Designing a nanobody against a bacterial Ner DNA-binding domain

A small protein surface made of helices and loops poses a mixed chemical problem. At this site, greasy side chains lie among charged groups and exposed backbone, and any polar atom that a binder covers gives up water and needs a new partner. The target is a bacterial Ner winged helix-turn-helix DNA-binding domain-containing protein, possibly just one domain of it, and the binder is a nanobody (VHH).

Target sequence: MKEDWHPADIIAAIRKKGSTLSAISRSVGLNSSTLNNALSRRWPKGERIIADFLETTPEKIWPSRYINYQIQRKNISNIVLKK

Starting nanobody: EVQLVESGGGLVQPGGSLRLSCAASGRTLGVNLMAWFRQAPGQEREFVAGIRLVISKQLYADSVRGRFTNSRDNSKNTLYLQMNSLRAEDTAVYYCAASLSLRLSLVRRPDAMDYWGQGTLVTVSS

Backbone model:
């Protein structure tokens, strides 16, 4: 199972591409600190904003936020089908 | 809502230069990509040059690299395309386009653009 990026690694990746989390937050019309919420909790829209800047997908940055949802859905479906 | 107005097109001899302008107005907060596209008669729109505004990252089509330079004047909210060493194959209607996306790879795609200008004609002819 792939691990989520550490918040420090996300911040560093943004800085290596020449920006900051606060600058990206402002660029989409949010308060400077608002995008920080995506680092600490599930927020699909904020996750998409960060992933778009980094040229990747939210699923690659936060696999646990998306893989756990898919595993849960699959398990429910398997229970229904196998009975 | 964003309005884009191109200017600076005209007739120029091969080897000459032109500078295109794209003035952006309206609610430009949230515009993160801007690009120039061109369309010759009977052709699809072709990416020419683009910029990711949050970091001023510029990209160019291979056919124009080294001849065209994209730049921005933040005080006038204007994107410029300096076109040098013009050739007959550069003849086209040039369009300014803008996108709300932060994803730089989309700057090359016309279908990813949210706003378009009306276009300015550039003719390179003897």
């Amino acid at each position: 199972m792939k691990e989520d990026w550490h918040p420090a690694d996300i911040i560093a990746a943004i800085r290596k591409k020449g920006s900051t989390l606060s600058a990206i937050s402002r660029s989409v019309g949010l308060n400077s600190s608002t995008l920080n919420n995506a680092l600490s909790r599930r927020w699909p829209k904020g996750e998409r904003i960060i992933a778009d800047f980094l040229e990747t997908t939210p699923e690659k940055i936060w696999p646990s936020r998306y893989i756990n949802y898919q595993i849960q859905r699959k398990n429910i479906s398997n229970i229904v089908l196998k009975k | 809502e964003v309005q884009l107005v191109e200017s600076g097109g005209g007739l120029v001899q091969p080897g000459g230069s032109l500078r295109l302008s794209c003035a952006a107005s309206g609610r430009t907060l949230g515009v993160n990509l801007m690009a120039w596209f061109r369309q010759a008669p009977g052709q699809e729109r072709e990416f020419v040059a683009g910029i990711r505004l949050v970091i001023s990252k510029q990209l160019y089509a291979d056919s124009v690299r080294g001849r065209f330079t994209n730049s921005r004047d933040n005080s006038k909210n204007t994107l410029y395309l300096q076109m040098n060493s013009l050739r007959a194959e550069d003849t086209a209607v040039y369009y300014c386009a803008a996108s709300l996306s932060l994803r730089l790879s989309l700057v090359r795609r016309p279908d990813a653009m949210d706003y378009w200008g009306q276009g300015t004609l550039v003719t390179v002819s003897s």

All structures and binding changes here are a computer model's predictions rather than laboratory observations. Numbering runs sequentially along each chain, not by an antibody scheme. Each variant is made from, and compared with, the best design so far, called the incumbent.

1. N32Q, in CDR1, gives a large predicted gain and becomes the incumbent. The starting nanobody cannot be placed reliably on the target, whereas Gln32 now hydrogen-bonds to both the side chain and the backbone of Ser27, in a target helix. Glutamine carries the same amide as asparagine one carbon further out, so the extra reach probably lets it meet these partners.

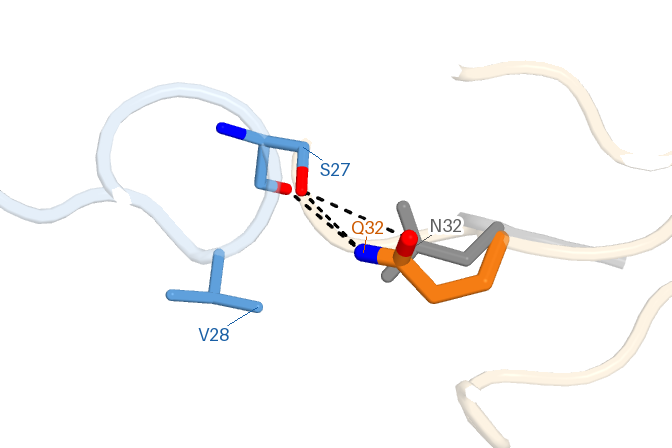
N32Q beside target Ser27 and Val28, with the old side chain in gray, the new one in orange and target residues in blue. Dashes in these pictures mark polar contacts in a single prediction; some don't hold up in repeat predictions, and the text doesn't count them.

2. Pairing L29N with Q32G in CDR1 brings a large predicted loss. Binder Leu29 rests against target Gly29, while Asn29 only grazes that stretch, and Gly32 drops the hydrogen bonds to target Ser27. Several CDR3 contacts also go, although binder Val54 picks up target Phe53. Losing the glutamine amide is a plausible cause, but the two replacements are not separated here.

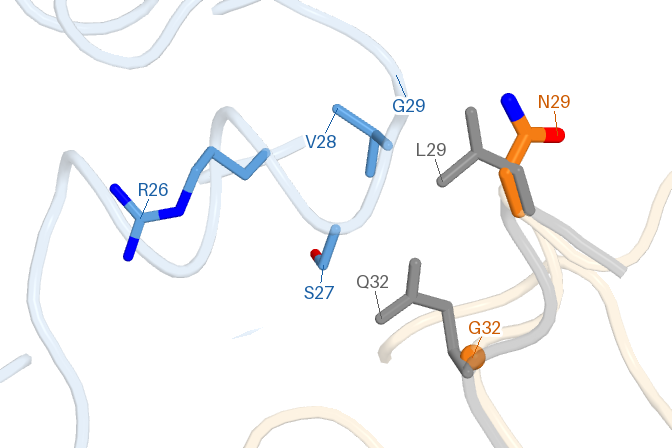
L29N and Q32G with target Arg26, Ser27, Val28 and Gly29.

3. R103K, in CDR3, comes out as a large predicted loss. Arg103 lies against target Asp52 and Glu55, forms a salt bridge with Asp52, and hydrogen-bonds to the backbone of Glu55 and Thr56. Lys103 keeps only the packing against Asp52. Positive charge alone seems insufficient: arginine's flat guanidinium group can reach a carboxylate and nearby backbone together, which is harder for lysine's compact amine.

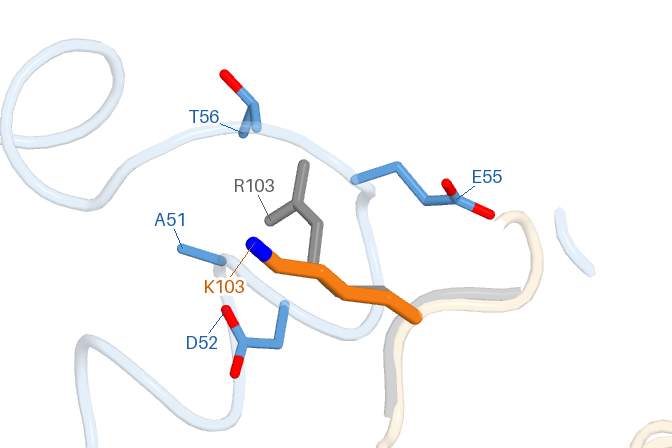
R103K with target Ala51, Asp52, Glu55 and Thr56.

4. With R52I, in CDR2, predicted binding is essentially unchanged, and the incumbent stays. Binder Arg52 packs against target Phe53, hydrogen-bonds to its backbone and pairs with the charge of target Glu55, while Ile52 makes no lasting contact. Elsewhere, binder Val54 and Leu102 reach target Ile24, binder Leu104 meets Phe53, and binder Arg103 loses its bond to the Glu55 backbone. The new packing may offset the lost polar contacts, or those contacts may be worth little.

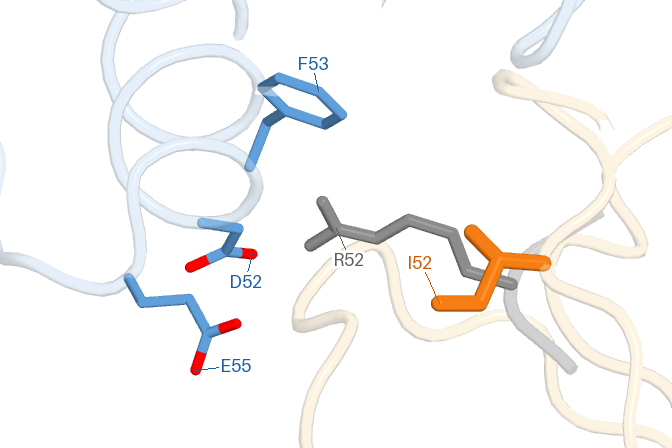
R52I with target Asp52, Phe53 and Glu55.

5. A large predicted loss follows S105H in CDR3. Ser105 hydrogen-bonds to target Glu55 through both its backbone and its hydroxyl, and with histidine there the model finds no dependable binding arrangement. A small hydroxyl suits a close approach to an acidic loop residue, and a bulky ring probably cannot occupy the same space.

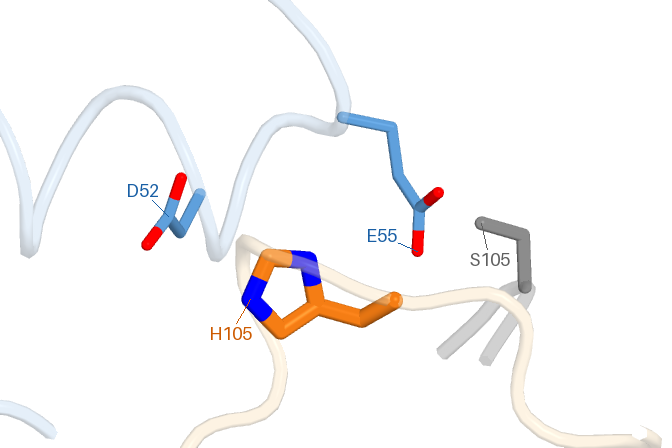
S105H overlaid on the incumbent's pose, with target Asp52 and Glu55.

6. The CDR3 replacements L102R and L104G together produce a large predicted loss. In the incumbent, Leu102 sits among target Val28, Ile49, Asp52 and Phe53, and the Leu104 backbone hydrogen-bonds to target Glu55. The variant has no trustworthy placement. Arginine would bring a charge into a mostly nonpolar patch, and glycine could loosen the loop, so either or both may be responsible.

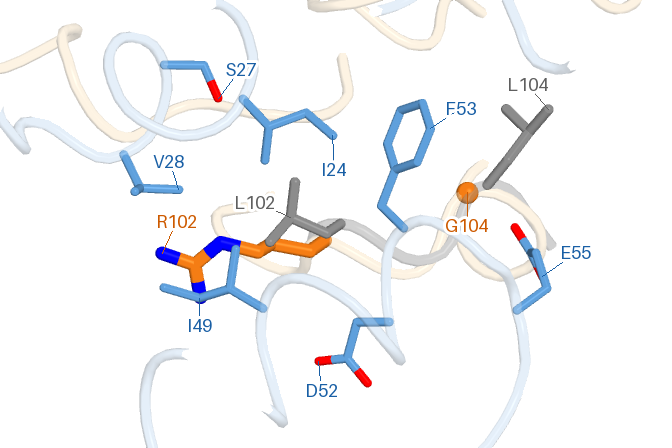
L102R and L104G overlaid on the incumbent's pose, with target residues including Val28, Ile49, Asp52, Phe53 and Glu55.

7. R52K plus V54I, both in CDR2, yields a predicted gain, and both are carried forward. Lys52 still touches target Phe53 but lacks the arginine's salt bridge and backbone hydrogen bond. Ile54 keeps valine's contacts with target Ala23 and Ser27 and adds Ile24. Binder Ile55 gains Phe53 and binder Leu102 gains Ile24, while binder Arg103 lets go of the target Glu55 backbone. Fuller nonpolar packing is a reasonable explanation, though neither replacement can claim the credit alone.

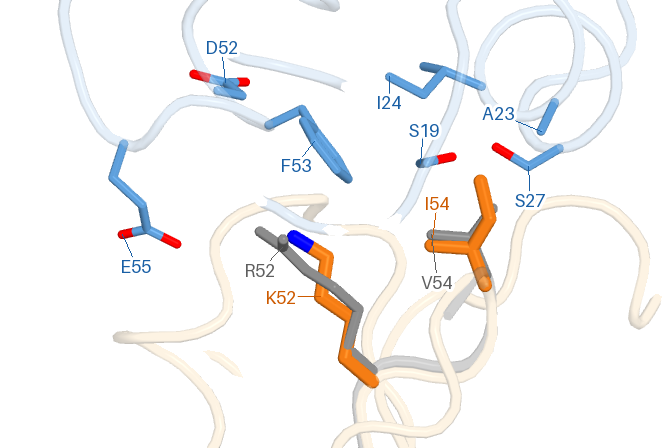
R52K and V54I with target residues including Ala23, Ile24, Ser27, Phe53 and Glu55.

8. For R103H, in CDR3, the result is a large predicted loss. The incumbent's Arg103 holds target Asp52 by a salt bridge and the Thr56 backbone by a hydrogen bond, but the histidine variant cannot be positioned with any certainty. Histidine is shorter and mostly uncharged at neutral pH, so it likely supplies neither the reach nor the charge.

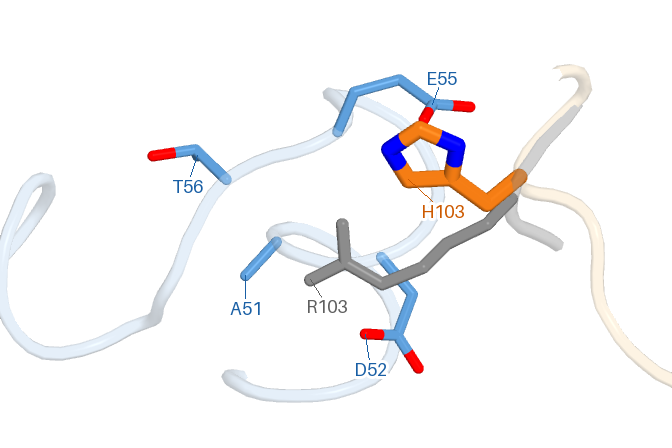
R103H overlaid on the incumbent's pose, with target Ala51, Asp52, Glu55 and Thr56.

9. K52L, in CDR2, earns a predicted gain and joins the incumbent. Both lysine and leucine lie against target Phe53, and binder Leu102 actually loses touch with target Ile24 and Ile49, so the contacts alone do not explain the result. Leucine may cover the aromatic ring without the cost of partly burying a charge. Shape or context probably matters too, since isoleucine here, alongside binder Val54, makes no stable contact and only matches arginine.

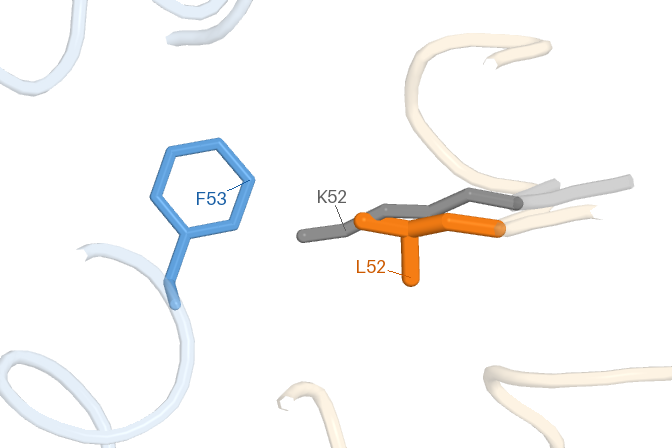
K52L with target Phe53.

10. Combining R103E and S105N in CDR3 leads to a large predicted loss. Arg103 and Ser105 normally engage target Asp52, Glu55 and Thr56, and without them no convincing complex emerges. Glutamate would face acidic residues with a negative charge of its own. That repulsion is a likely contributor, but its effect is mixed with the removal of the serine hydroxyl.

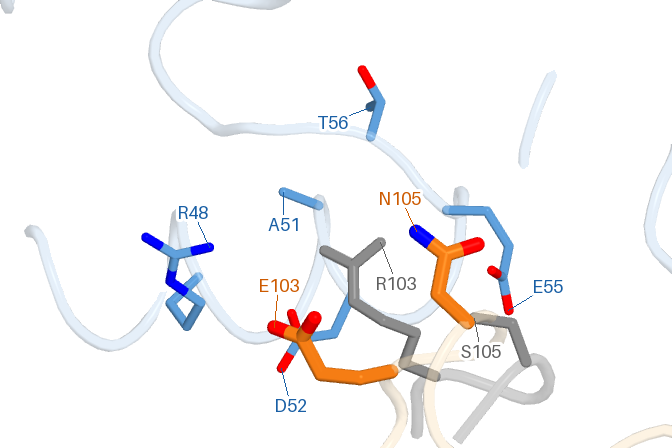
R103E and S105N overlaid on the incumbent's pose, with target Arg48, Ala51, Asp52, Glu55 and Thr56.

11. S101T with L104R, also in CDR3, shows a predicted loss. Ser101 only brushes target Asp52, and Thr101 has no persistent partner. Arg104 retains the backbone hydrogen bond to target Glu55, packs against target Lys17 and Phe53, and bonds to the Phe53 backbone, but it puts its positive charge near that of Lys17. Binder Leu102 and Arg103 regain some earlier contacts, while binder Leu52 and Ile55 come off Phe53 and Ile55 also leaves target Ser19. Repulsion and disturbed CDR2 packing may outweigh the additions.

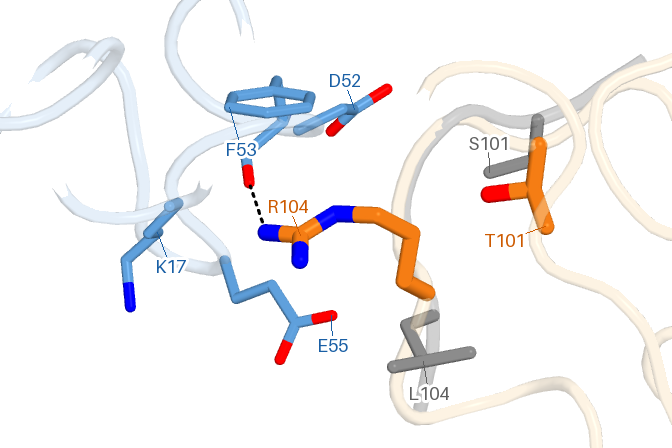
S101T and L104R with target Lys17, Asp52, Phe53 and Glu55.

12. The CDR1 replacement Q32T causes a large predicted loss. Where Gln32 hydrogen-bonds to the side chain and backbone of target Ser27, Thr32 hardly reaches that residue. Threonine is polar but short, like the original asparagine, which supports the idea that this position needs length as well as hydrogen-bonding groups.

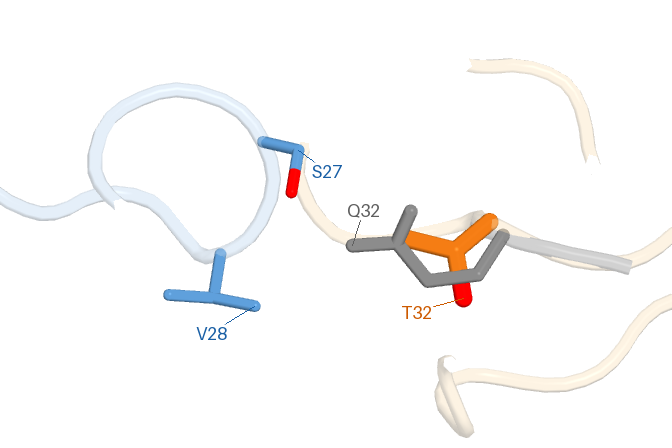
Q32T with target Ser27 and Val28.

13. I54T, in CDR2, registers a large predicted loss. In the current incumbent, Ile54 leans on target Phe53, and the threonine variant has no well-defined binding mode. Both side chains branch at the same carbon, but threonine is smaller and carries a hydroxyl. The loss therefore points to a need for nonpolar surface next to the aromatic ring.

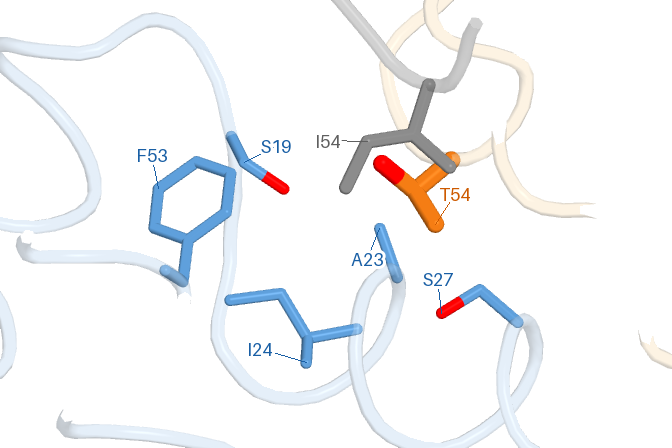
I54T overlaid on the incumbent's pose, with target Ser19, Ala23, Ile24, Ser27 and Phe53.

14. Making L29N and Q32H together in CDR1 results in a predicted loss. Asn29 trades leucine's contact with target Gly29 for a glancing one with Ser27, and His32 rests against Ser27 without glutamine's hydrogen bonds. The setback is milder than with L29N and Q32G, perhaps because histidine still fills some of the space, although those two variants come from different incumbents.

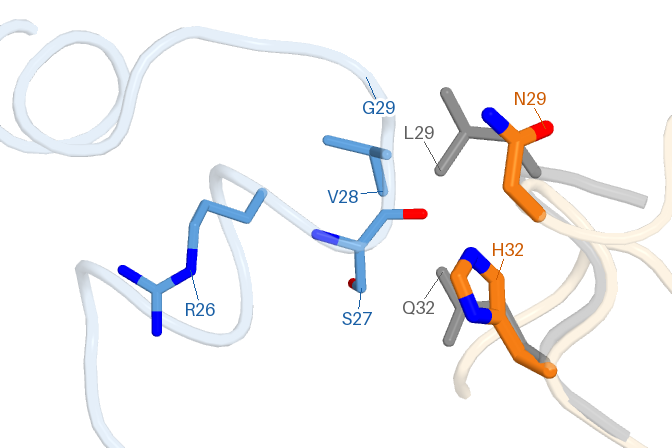
L29N and Q32H with target Arg26, Ser27, Val28 and Gly29.

15. L29D in CDR1 and L52I in CDR2 add up to a large predicted loss. The two leucines cover target Gly29 and Phe53 respectively, and the variant does not settle into a credible complex. Aspartate would put a charge where a nonpolar contact sits, and isoleucine branches closer to the backbone, which may keep it off the ring. Their shares of the loss cannot be told apart.

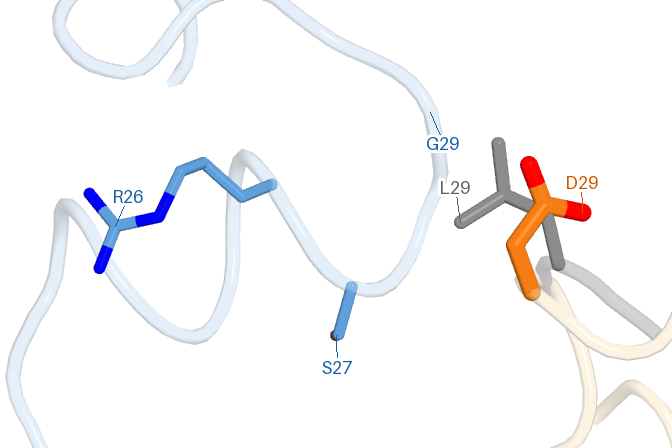
L29D overlaid on the incumbent's pose, with target Arg26, Ser27 and Gly29.

16. On its own, S105N in CDR3 incurs a large predicted loss. Ser105 is hydrogen-bonded to target Glu55, whereas the asparagine variant's position on the target is left unresolved. Asparagine and histidine can both donate hydrogen bonds, yet neither substitutes, so serine's small size and exact hydroxyl placement appear to be what counts.

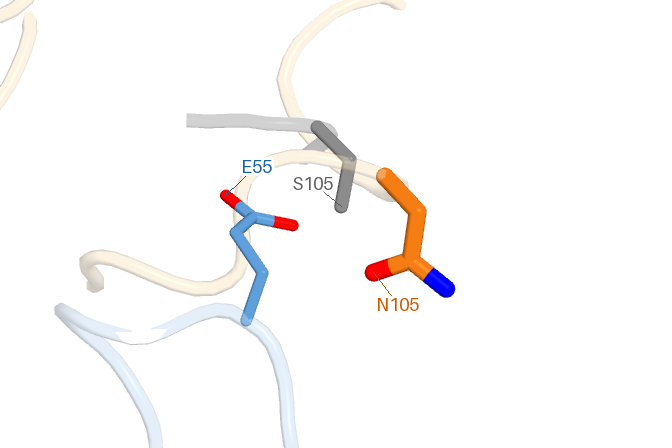
S105N overlaid on the incumbent's pose, with target Glu55.

17. The variant carrying L52N in CDR2 and R103G in CDR3 suffers a large predicted loss. It swaps the leucine on target Phe53 for a polar amide and deletes the side chain that binds target Asp52 and the Thr56 backbone. No reliable complex is modelled. Both changes look chemically unfavorable, and the other replacements at binder position 103 suggest that losing the arginine could be enough.

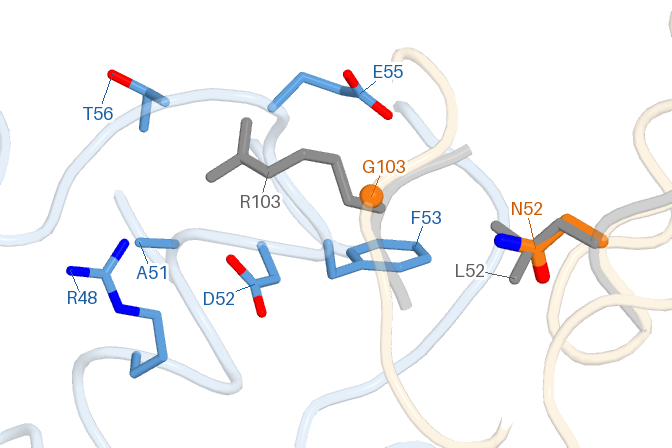
L52N and R103G overlaid on the incumbent's pose, with target residues including Asp52, Phe53, Glu55 and Thr56.

18. R103L, in CDR3, gives a large predicted loss. Leucine might mimic the way arginine's carbon chain lies along target Asp52 and Glu55, but its side chain can form neither the salt bridge nor the hydrogen bond to target Thr56. The model cannot place this variant securely, suggesting that nonpolar bulk is a poor match for this acidic patch.

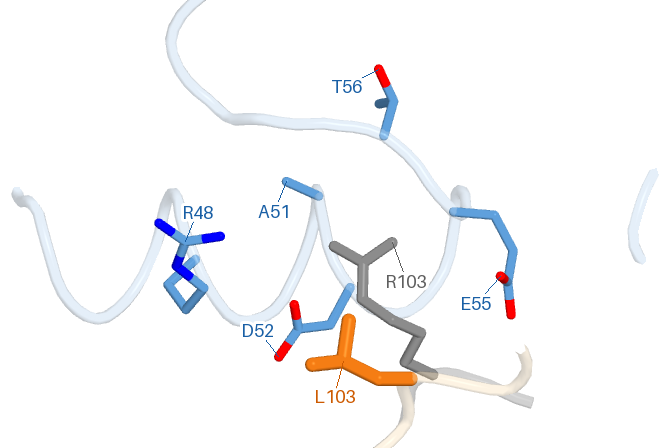
R103L overlaid on the incumbent's pose, with target Arg48, Ala51, Asp52, Glu55 and Thr56.

The best design overall is variant 9, which differs from the start by N32Q, R52L and V54I, with position 52 reached by way of lysine. It shows a large predicted gain over the starting nanobody, and its interface is modelled with confidence.

Final nanobody: EVQLVESGGGLVQPGGSLRLSCAASGRTLGVQLMAWFRQAPGQEREFVAGILLIISKQLYADSVRGRFTNSRDNSKNTLYLQMNSLRAEDTAVYYCAASLSLRLSLVRRPDAMDYWGQGTLVTVSS

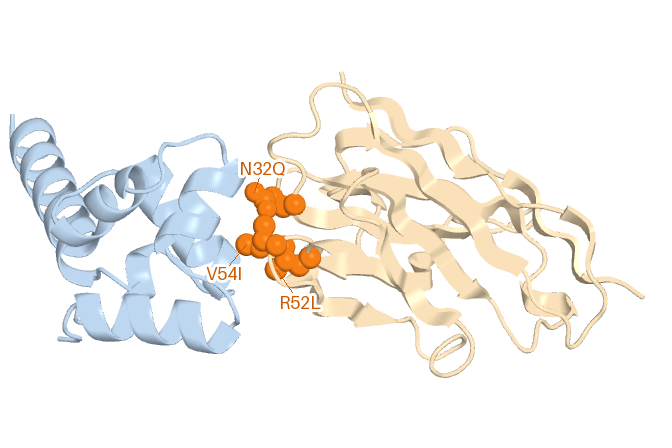
The whole final complex, with the target in pale blue, the binder in pale orange and the side chains that differ from the start as orange spheres.

The predictions favor a binder that meets three parts of this target with different chemistry. At target Ser27, they favor glutamine at binder position 32, apparently because its amide reaches both the serine's hydroxyl and its backbone. Nearby, binder Leu29 covers target Gly29. Every variant that replaces this leucine fares worse, but always with a second replacement, so its own importance is uncertain.

Around target Phe53, the preference is for aliphatic side chains: binder Leu52, Ile54, Ile55 and Leu102 all pack there, with Ile55 also covering target Gly18 and Ser19. Single replacements support leucine over lysine at position 52 and isoleucine over threonine at 54. The case for Ile55 and Leu102 rests mainly on their modelled contacts.

Along target Asp52, Glu55 and Thr56, the predictions favor the CDR3 arrangement of arginine at 103, a backbone hydrogen bond from 104 and a small serine at 105. They argue against any of the tested substitutes for Arg103, even lysine, and against larger side chains at 105, shorter ones at 32 and a polar one at 54. More tentatively, they also disfavor a positive charge beside target Lys17.